The binder covers a mostly helical surface of the uncharacterized Haemophilus influenzae protein HI_0487, where aromatic and aliphatic side chains lie beside a positively charged N-terminal helix. Every structure here, and every gain, loss or tie in binding, is estimated by computation rather than measured.

The target sequence is: MRLFKQLERWKIRRQINQSIIDVIFRLRDRLAHYWQADVNTPQVDFMLLHIACSLGRIERGGCVSSLYSEMLEEMQSAVIFPQVLAIHQDLLKLMPFSIPEAEQTYFLANIHSLVLEQKQLKPLK

The starting antibody Fv is: VH: EVTLKESGPALVKPTQTLTLTCTFSGFIFGPDVDIVGWIRQPPGKALEWLANIYSEDNYDYNPSLKNRLTISKDTSKNQVVLTMTNMDPVDTATYYCARVLYDVFLVWGQGTMVTVSS VL: DIQMTQSPSSLSASVGDRVTITCLASEDIDDDLAWYQQKPGKAPKLLIYAASTLQSGVPSRFSGSGSGTDYTLTISSLQPEDFATYYCQQGKSLPWTFGGGTKVEIK

Modelled complex:
Amino acid sequence: MRLFKQLERWKIRRQINQSIIDVIFRLRDRLAHYWQADVNTPQVDFMLLHIACSLGRIERGGCVSSLYSEMLEEMQSAVIFPQVLAIHQDLLKLMPFSIPEAEQTYFLANIHSLVLEQKQLKPLK
Amino acid sequence: EVTLKESGPALVKPTQTLTLTCTFSGFIFGPDVDIVGWIRQPPGKALEWLANIYSEDNYDYNPSLKNRLTISKDTSKNQVVLTMTNMDPVDTATYYCARVLYDVFLVWGQGTMVTVSS
Amino acid sequence: DIQMTQSPSSLSASVGDRVTITCLASEDIDDDLAWYQQKPGKAPKLLIYAASTLQSGVPSRFSGSGSGTDYTLTISSLQPEDFATYYCQQGKSLPWTFGGGTKVEIK
Repeated sequence: MRLFKQLERWKIRRQINQSIIDVIFRLRDRLAHYWQADVNTPQVDFMLLHIACSLGRIERGGCVSSLYSEMLEEMQSAVIFPQVLAIHQDLLKLMPFSIPEAEQTYFLANIHSLVLEQKQLKPLK
Repeated sequence: EVTLKESGPALVKPTQTLTLTCTFSGFIFGPDVDIVGWIRQPPGKALEWLANIYSEDNYDYNPSLKNRLTISKDTSKNQVVLTMTNMDPVDTATYYCARVLYDVFLVWGQGTMVTVSS
Repeated sequence: DIQMTQSPSSLSASVGDRVTITCLASEDIDDDLAWYQQKPGKAPKLLIYAASTLQSGVPSRFSGSGSGTDYTLTISSLQPEDFATYYCQQGKSLPWTFGGGTKVEIK
């Protein structure tokens, strides 16, 4: 699995640790089995790689600037936003520590893209 | 859907510096995973890898061009900039930016033709 | 640098033909091989990565095989939209390098 190879490369470079890798695979399983996403796509891999780097940065005490306010407002006003938010909130429960709001804006952007690209993606009740 | 678009001059004189900008269109995955590579293709010839940028502090250059290339990333503008110094007629090519995943070029821009001529 | 030798440099084929293109690496690239399709005036498009994994949206008539230094792209039943130039690319070590291309023309 090429996702695992990339995560191991970042672990060797000390950008992430094994605990973060384990979280990434739990997130992937949650997307596949609860949210019924196709997780064998580059888009899901990009999303998971971003989350891995974000977790590594947060663990080192860092944080990024928020996503552009115009883009965030556009996403929040989209018809799909309730679905995006539901997925986001569910995945946050698997995070190993508190995620700064600025970092969460990129998680939301990734999930927004996922919902747009996977028309078969359906939330479970 | 993510798309990429190259912009820069179509004509450059020998010895001048070329500056190319790659602008993302679509969704941003994050400042440290919007991985962009640059590739060029001289007319009728093979593709040549130039550079990758992984983050503001993490990038790689083709060793044959290392002293001539500078790559930078501005995630606030969804842009990557490539600078190539001391241009020569042999550098005439179509220049592409592309999204990188797993050591492959997943999504390519349309390309921009750069001619180096006096 | 890892040299990629692609053959043939060109071929002519009819719609419905089985087409095979080969790519030889100067050293073992551990299945870190991609195949691209390029039509005139257009950017390359990824077909296959990791030697045999089909990119999303690519028709199943395309397949990749091989290991070590020897890799093959196969089009099982050539279609009119498949007339293009095909390139291989190794991703094992920097600098990443491409084959010289194979032009597939209609007969």

Binder residues are marked HC (heavy chain) or LC (light chain), and unmarked residues belong to the target. Numbering runs sequentially along each chain.

What happens on mutating HC Val36 to Ile, at a CDR-H1 position with no steady target contact? Predicted binding is about the same, so the starting design stays. Isoleucine makes no steady contact either, which probably explains the tie.

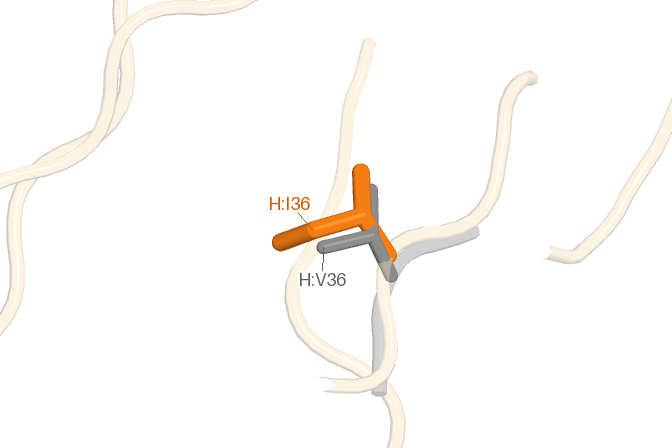
HC Val36 to Ile, with the old side chain gray and the new one orange; target residues, blue in other close-ups, are too distant to appear. In every panel, a dashed line is a polar contact in that particular model; the description keeps to bonds found in a majority of the models.

What if HC Val36 to Ile comes with HC Tyr59 to Asn and LC Gln55 to Asp, all at positions without steady contacts? This variant is predicted to bind much more tightly and becomes the best design so far. LC Asp55 only grazes Pro42, but the pose shifts: HC Asp32 hydrogen-bonds to His50, HC Ser76 meets Tyr68 and HC Tyr102 reaches Leu49, while salt bridges to Lys5 and Arg9 are lost. The benefit seems indirect and cannot be assigned to one mutation.

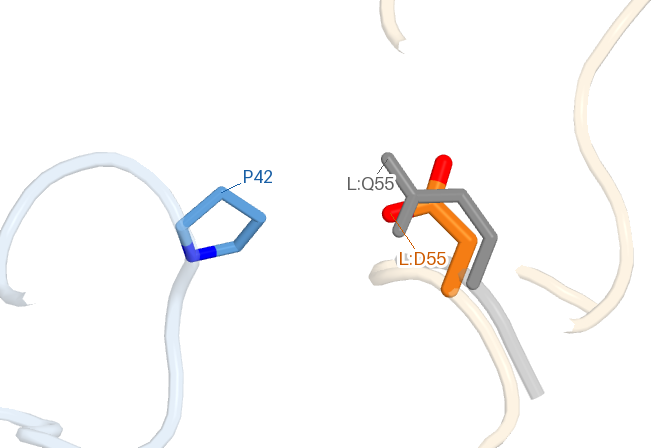
LC Gln55 to Asp beside target Pro42.

How does HC Gly30 to Leu fare, where glycine just brushes Tyr106? It is predicted to bind more weakly and is dropped. Leucine lies against His50, Tyr106 and Asn110, but HC Asp32 loses its hydrogen bond to His50, and CDR-H3 loses polar contacts with Arg2. In this setting, those losses may outweigh the added packing.

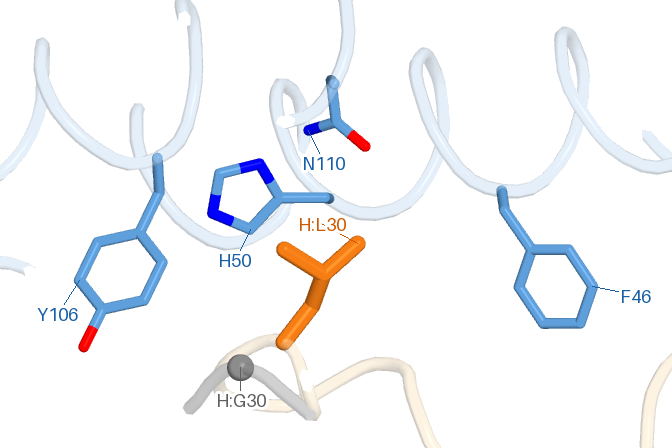
HC Gly30 to Leu among target Phe46, His50, Tyr106 and Asn110.

HC Pro31 rests against His50, Val64 and Tyr106, so what follows from mutating it to Met? Predicted binding is much weaker, and no reliable pose emerges. Proline restricts the backbone, and a long, flexible methionine may fail to hold CDR-H1 in shape.

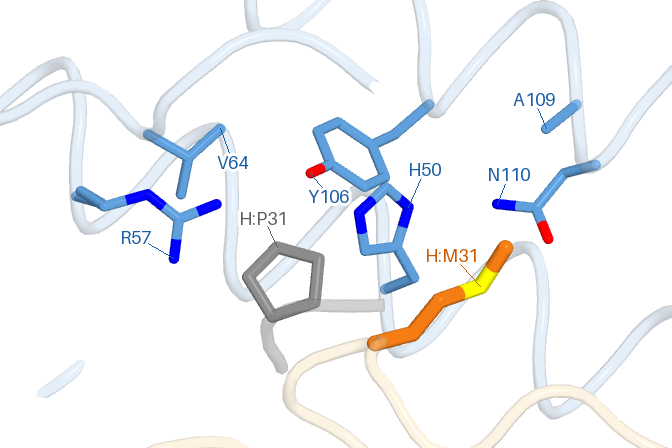
HC Pro31 to Met near target His50, Val64 and Tyr106.

What about HC Val33 to Met, HC Leu101 to Phe and HC Leu106 to Tyr? The valine touches Trp10, Leu49 and His50, and both leucines cover Pro42 and Phe46. The variant is predicted to bind much more weakly and cannot be placed with confidence. Enlarging all three together may overcrowd the hydrophobic center.

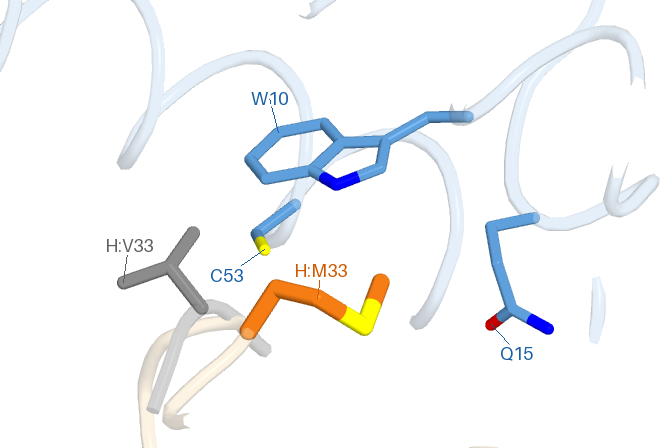
HC Val33 to Met near target Trp10, Gln15 and Cys53, with the old binder overlaid on the new pose.

HC Asp32 forms a salt bridge with Arg57, hydrogen-bonds to His50 and touches Cys53; what does mutating it to Thr do? The design is predicted to bind more weakly. Threonine keeps Cys53 and hydrogen-bonds to Arg57, but the charge pairing and the bond to His50 are gone, suggesting that this site prefers a carboxylate.

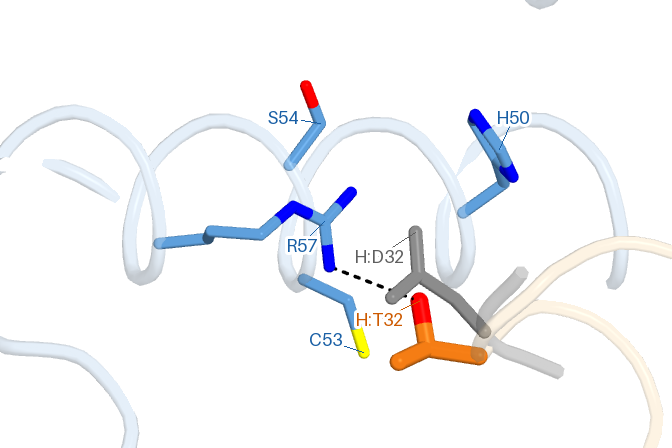
HC Asp32 to Thr with target His50, Cys53, Ser54 and Arg57.

How does HC Pro31 to Ser play out against the proline's neighbors His50, Val64 and Tyr106? This variant is predicted to bind far more weakly. Serine retains only His50, and HC Asp32 loses its hydrogen bond to that residue. The proline ring probably both supplies nonpolar packing and positions the next residue.

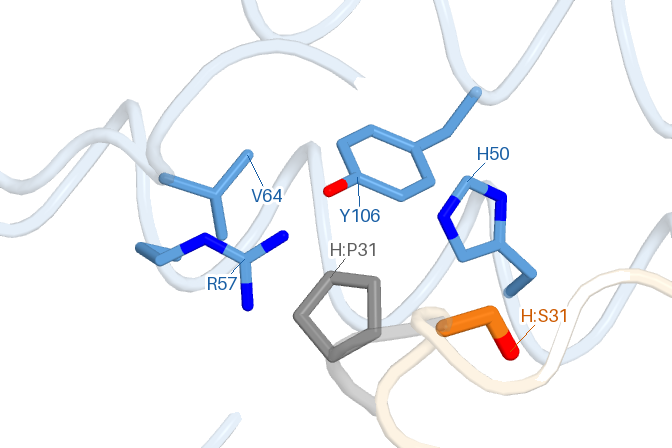
HC Pro31 to Ser with target His50, Arg57, Val64 and Tyr106.

What comes of HC Val33 to Leu, HC Leu101 to Val and HC Tyr102 to Leu? The valine contacts Trp10, Leu49 and His50, and the leucine Pro42 and Phe46. The tyrosine lies against Gln6 and Leu49 and hydrogen-bonds with Arg2, Asp45 and the Leu3 backbone. Binding is predicted to be much weaker, with no dependable pose. Losing the tyrosine's ring and hydroxyl is a plausible cause, though that mutation is never tested alone.

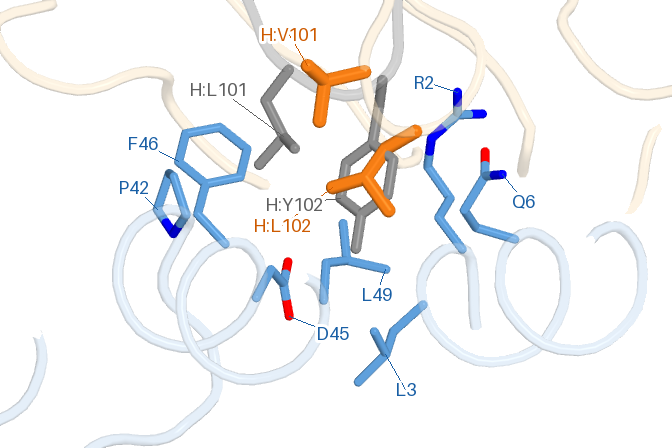
HC Tyr102 to Leu and HC Leu101 to Val near target Arg2, Leu3, Pro42, Asp45 and Phe46.

LC Asp55 only skims Pro42, so what is the effect of mutating it to Leu? The variant is predicted to bind more tightly and becomes the best design so far. Leucine settles against Pro42, whose nonpolar ring likely suits it better than a charged group. LC Asp30 and LC Asp32 gain polar contacts with Lys5, although HC Tyr102 loses hydrogen bonds to Arg2 and Leu3.

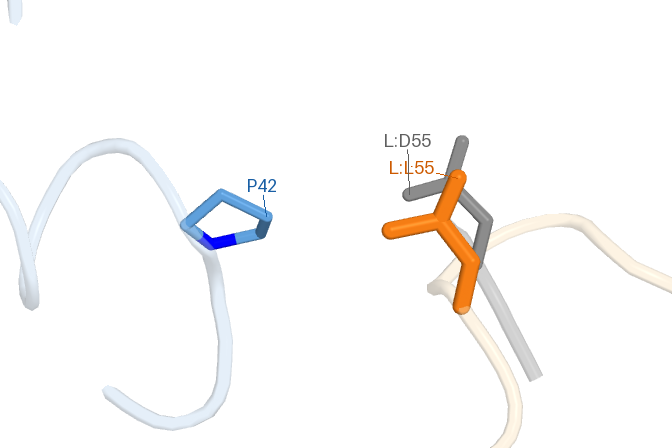
LC Asp55 to Leu beside target Pro42.

What if HC Ile28 to Val, HC Gly30 to Leu and HC Tyr54 to His come together? The isoleucine touches Leu67, the glycine grazes Tyr106, and the tyrosine has no steady contact. The result is predicted to bind more tightly, and all three mutations carry forward. HC Val28 contacts Leu67, Tyr106 and Ala109, HC Leu30 covers Phe46, His50 and Asn110, and HC Val33 gains Phe46 and Cys53. HC His54 has no steady partner. Since HC Leu30 alone was unfavorable earlier, its fit appears to depend on its surroundings, perhaps on the smaller HC Val28.

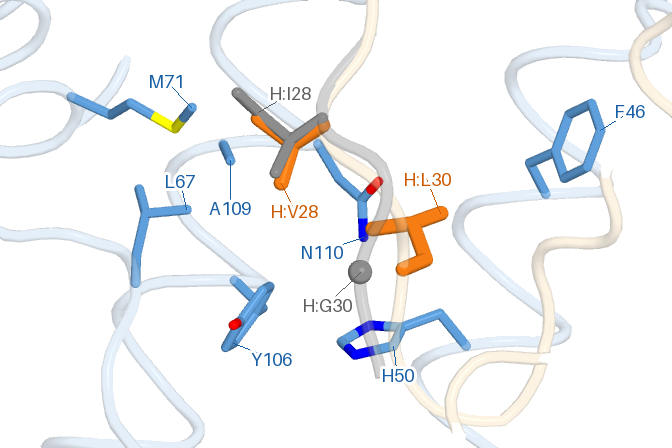
HC Ile28 to Val and HC Gly30 to Leu among target Phe46, His50, Leu67, Tyr106 and Asn110.

How do HC Phe29 to Ile, LC Asp32 to Glu and LC Ala50 to Leu fare? The phenylalanine brushes Tyr106, the aspartate pairs with Arg2, Lys5 and Arg9, and the alanine sits against Arg2. The variant is predicted to bind much more weakly, and its pose is uncertain. Charge is preserved, so longer side chains may be crowding Arg2, though the phenylalanine could also support its own loop.

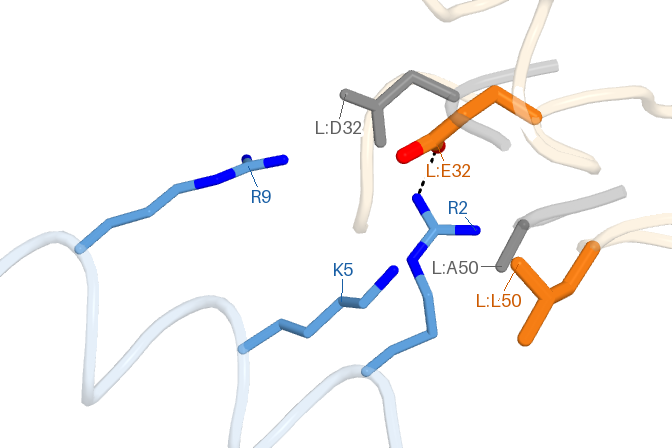
LC Asp32 to Glu and LC Ala50 to Leu with target Arg2, Lys5 and Arg9.

What follows from the reversions HC Val28 to Ile, HC Leu30 to Gly and LC Leu55 to Asp? These residues cover the Leu67 patch, the Phe46 and His50 patch, and Pro42, respectively. The design is predicted to bind more weakly. Isoleucine misses Tyr106, while glycine and aspartate make only glancing contacts. New backbone hydrogen bonds to Ser113 and Glu117 apparently do not repay the lost packing.

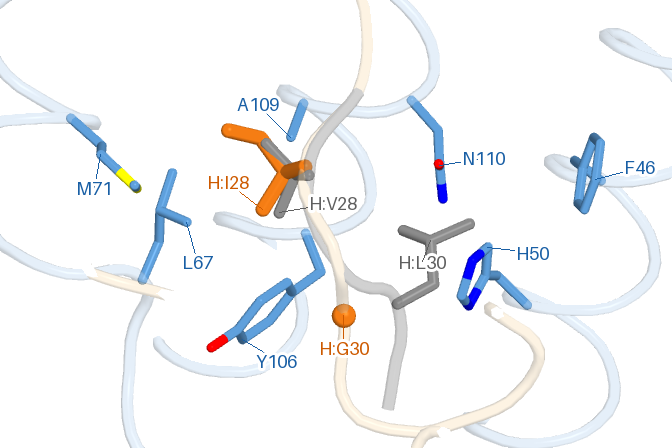
HC Val28 to Ile and HC Leu30 to Gly among target Phe46, His50, Leu67 and Tyr106.

What about HC Pro31 to Val, HC Asp34 to Val and LC Leu55 to Lys? The proline contacts Val64 and Tyr106, the aspartate skims Phe46, and the leucine rests on Pro42. Predicted binding is much weaker. The pose shifts, with HC Val31 against Ala109 and Asn110 and HC Val34 against Trp10, Phe46 and His50. HC Val28 loses its packing and LC Lys55 leaves Pro42, so the new contacts seem to displace better ones.

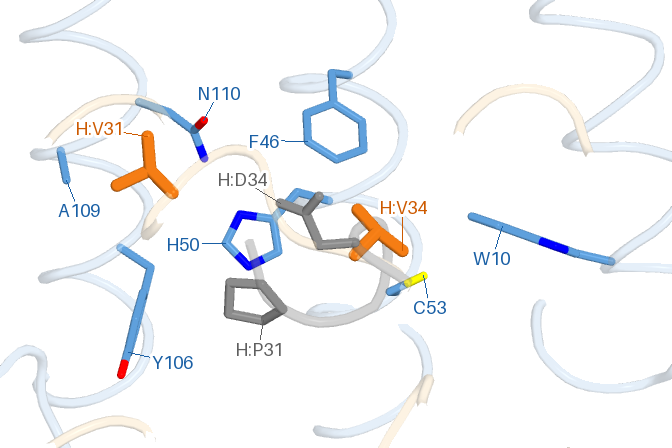
HC Pro31 to Val and HC Asp34 to Val near target Trp10, Phe46, His50 and Asn110, with the old binder overlaid on the new pose.

What happens with HC Leu30 to Ile, HC Pro31 to Trp and HC Asp34 to Tyr, whose original residues together touch Phe46, His50, Val64, Tyr106 and Asn110? The variant is predicted to bind far more weakly. Isoleucine contacts His50 and Tyr106 and tyrosine meets Phe46, but tryptophan finds no steady partner, and HC Val28 leaves Leu67 and Tyr106. Removing the proline is again a likely contributor.

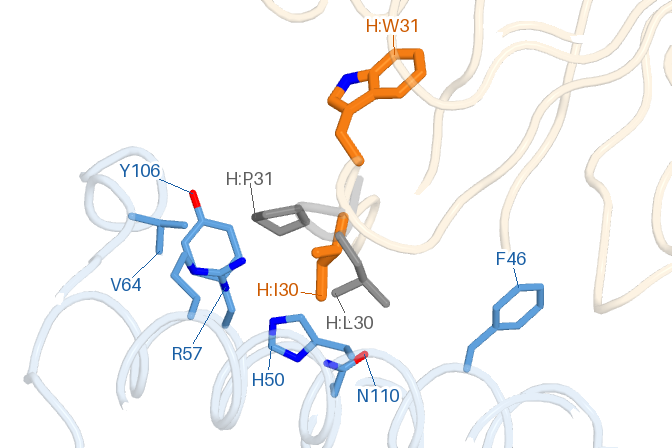
HC Leu30 to Ile and HC Pro31 to Trp near target His50, Val64 and Tyr106.

HC Arg99 lies against Phe46; how does mutating it to Phe turn out? It is predicted to bind much more weakly, without a trustworthy pose. The Phe46 contact alone does not explain this, and arginine may also help shape CDR-H3.

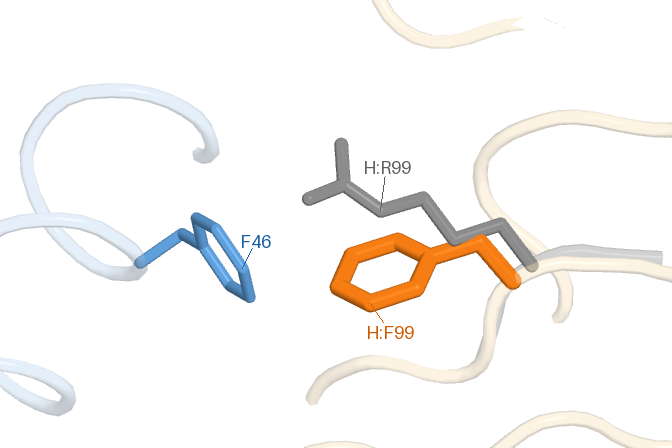
HC Arg99 to Phe beside target Phe46.

What do HC Asp34 to Glu, HC Val100 to Ile and HC Asp103 to Gly do? The first two residues graze Phe46, and the third forms salt bridges with Arg2 and Arg9. Predicted binding is essentially unchanged, and the best design so far stays. Glutamate and isoleucine still only graze Phe46, and glycine loses both bridges. Those may contribute little, or new contacts with Leu49, Met71 and Ser113 may compensate.

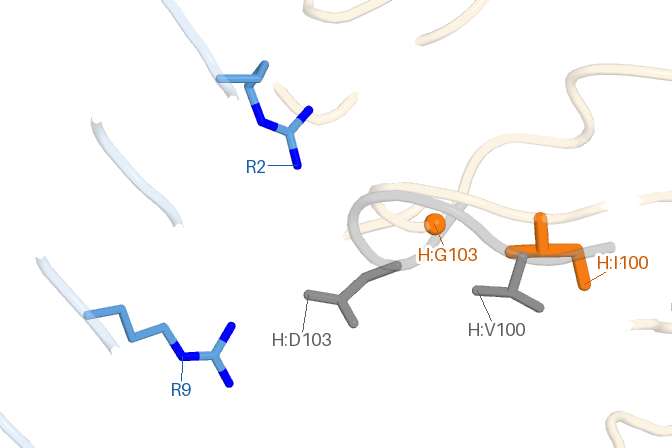
HC Asp103 to Gly and HC Val100 to Ile with target Arg2 and Arg9.

How about HC Val28 to Pro, HC Leu101 to Phe and HC Asp103 to Ser? The valine touches Leu67, Tyr106 and Ala109, the leucine Pro42 and Phe46, and the aspartate Arg2 and Arg9. The variant is predicted to bind about as tightly and is not kept. Proline contacts His50 and Tyr106, phenylalanine adds Asp45, and serine just brushes Arg2. Rearranged packing may offset the missing salt bridges.

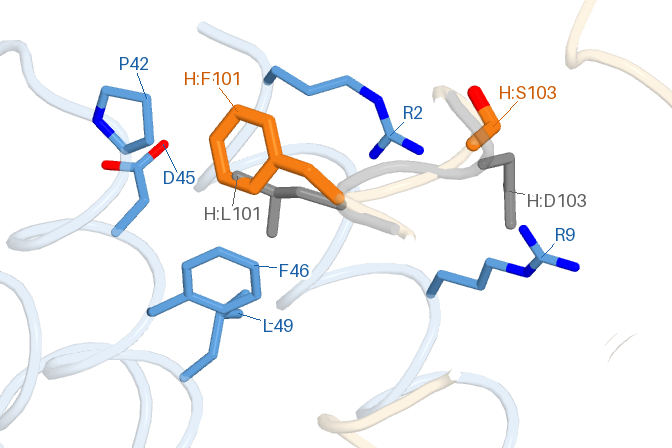
HC Leu101 to Phe and HC Asp103 to Ser near target Arg2, Arg9, Pro42, Asp45 and Phe46.

What results from HC Arg99 to Gly, HC Leu101 to Met and LC Asp32 to Gln? The heavy-chain pair covers Phe46 and Pro42, while the aspartate pairs with Arg2, Lys5 and Arg9. This variant is predicted to bind much more weakly and has no convincing pose. Either removing the arginine or neutralizing the aspartate could be responsible, but the mutations cannot be separated.

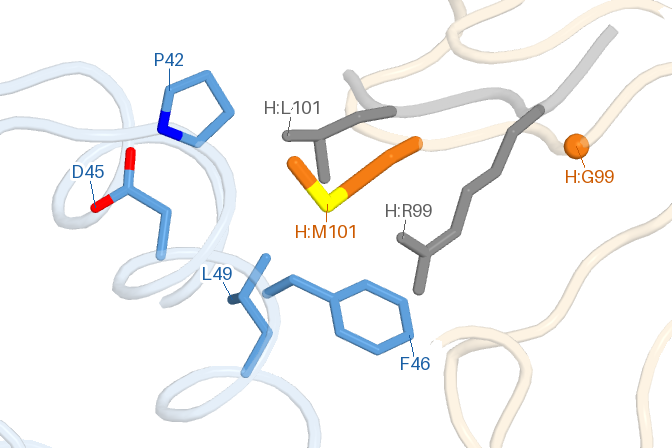
HC Leu101 to Met and HC Arg99 to Gly near target Pro42, Asp45, Phe46 and Leu49.

What does HC Val33 to Leu do alone, where valine touches Phe46, Leu49, His50 and Cys53? Predicted binding holds level, so valine stays. Leucine trades Cys53 for Trp10, and HC Leu30 loses Phe46, suggesting that gains and losses roughly cancel.

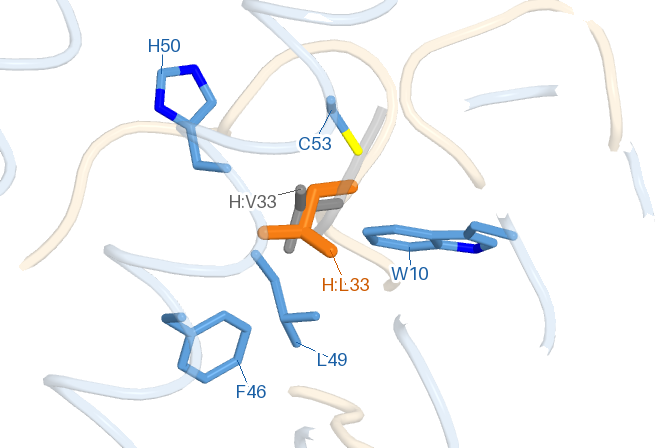
HC Val33 to Leu among target Trp10, Phe46, Leu49, His50 and Cys53.

The best design overall carries HC Ile28 to Val, HC Gly30 to Leu, HC Val36 to Ile, HC Tyr54 to His, HC Tyr59 to Asn and LC Gln55 to Leu. It is predicted to bind much more tightly than the start, with a confidently modelled interface.

Its sequence is: VH: EVTLKESGPALVKPTQTLTLTCTFSGFVFLPDVDIIGWIRQPPGKALEWLANIHSEDNNDYNPSLKNRLTISKDTSKNQVVLTMTNMDPVDTATYYCARVLYDVFLVWGQGTMVTVSS VL: DIQMTQSPSSLSASVGDRVTITCLASEDIDDDLAWYQQKPGKAPKLLIYAASTLLSGVPSRFSGSGSGTDYTLTISSLQPEDFATYYCQQGKSLPWTFGGGTKVEIK

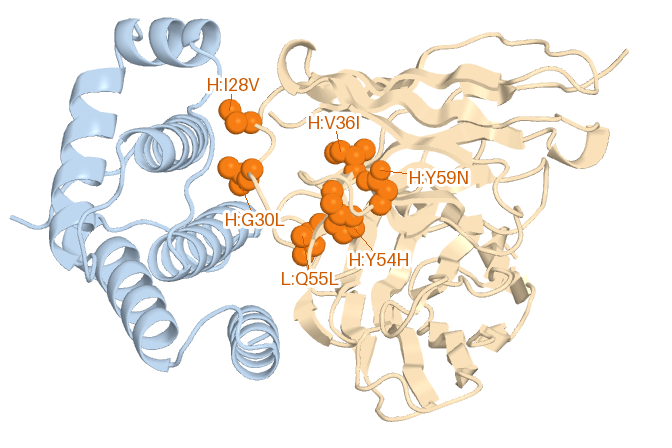
The whole final complex, with the target pale blue, the binder pale orange and side chains that differ from the start as orange spheres.

Against this target, the predictions favor modestly sized nonpolar side chains across Phe46, His50 and Tyr106: valine at HC 28 together with leucine at HC 30, proline at HC 31, and valine or leucine at HC 33. Leucine at LC 55 joins HC Leu101 and HC Leu106 around Pro42. They also favor keeping HC Arg99 against Phe46 and HC Asp32 paired with Arg57. On the less direct evidence of combined mutations, HC Tyr102, LC Asp32 and a small residue at LC 50 suit the N-terminal helix, whereas the salt bridges of HC Asp103 appear replaceable. The predictions argue against replacing HC Pro31, removing the charge at HC 32, placing a charge at LC 55, or enlarging several central side chains at once.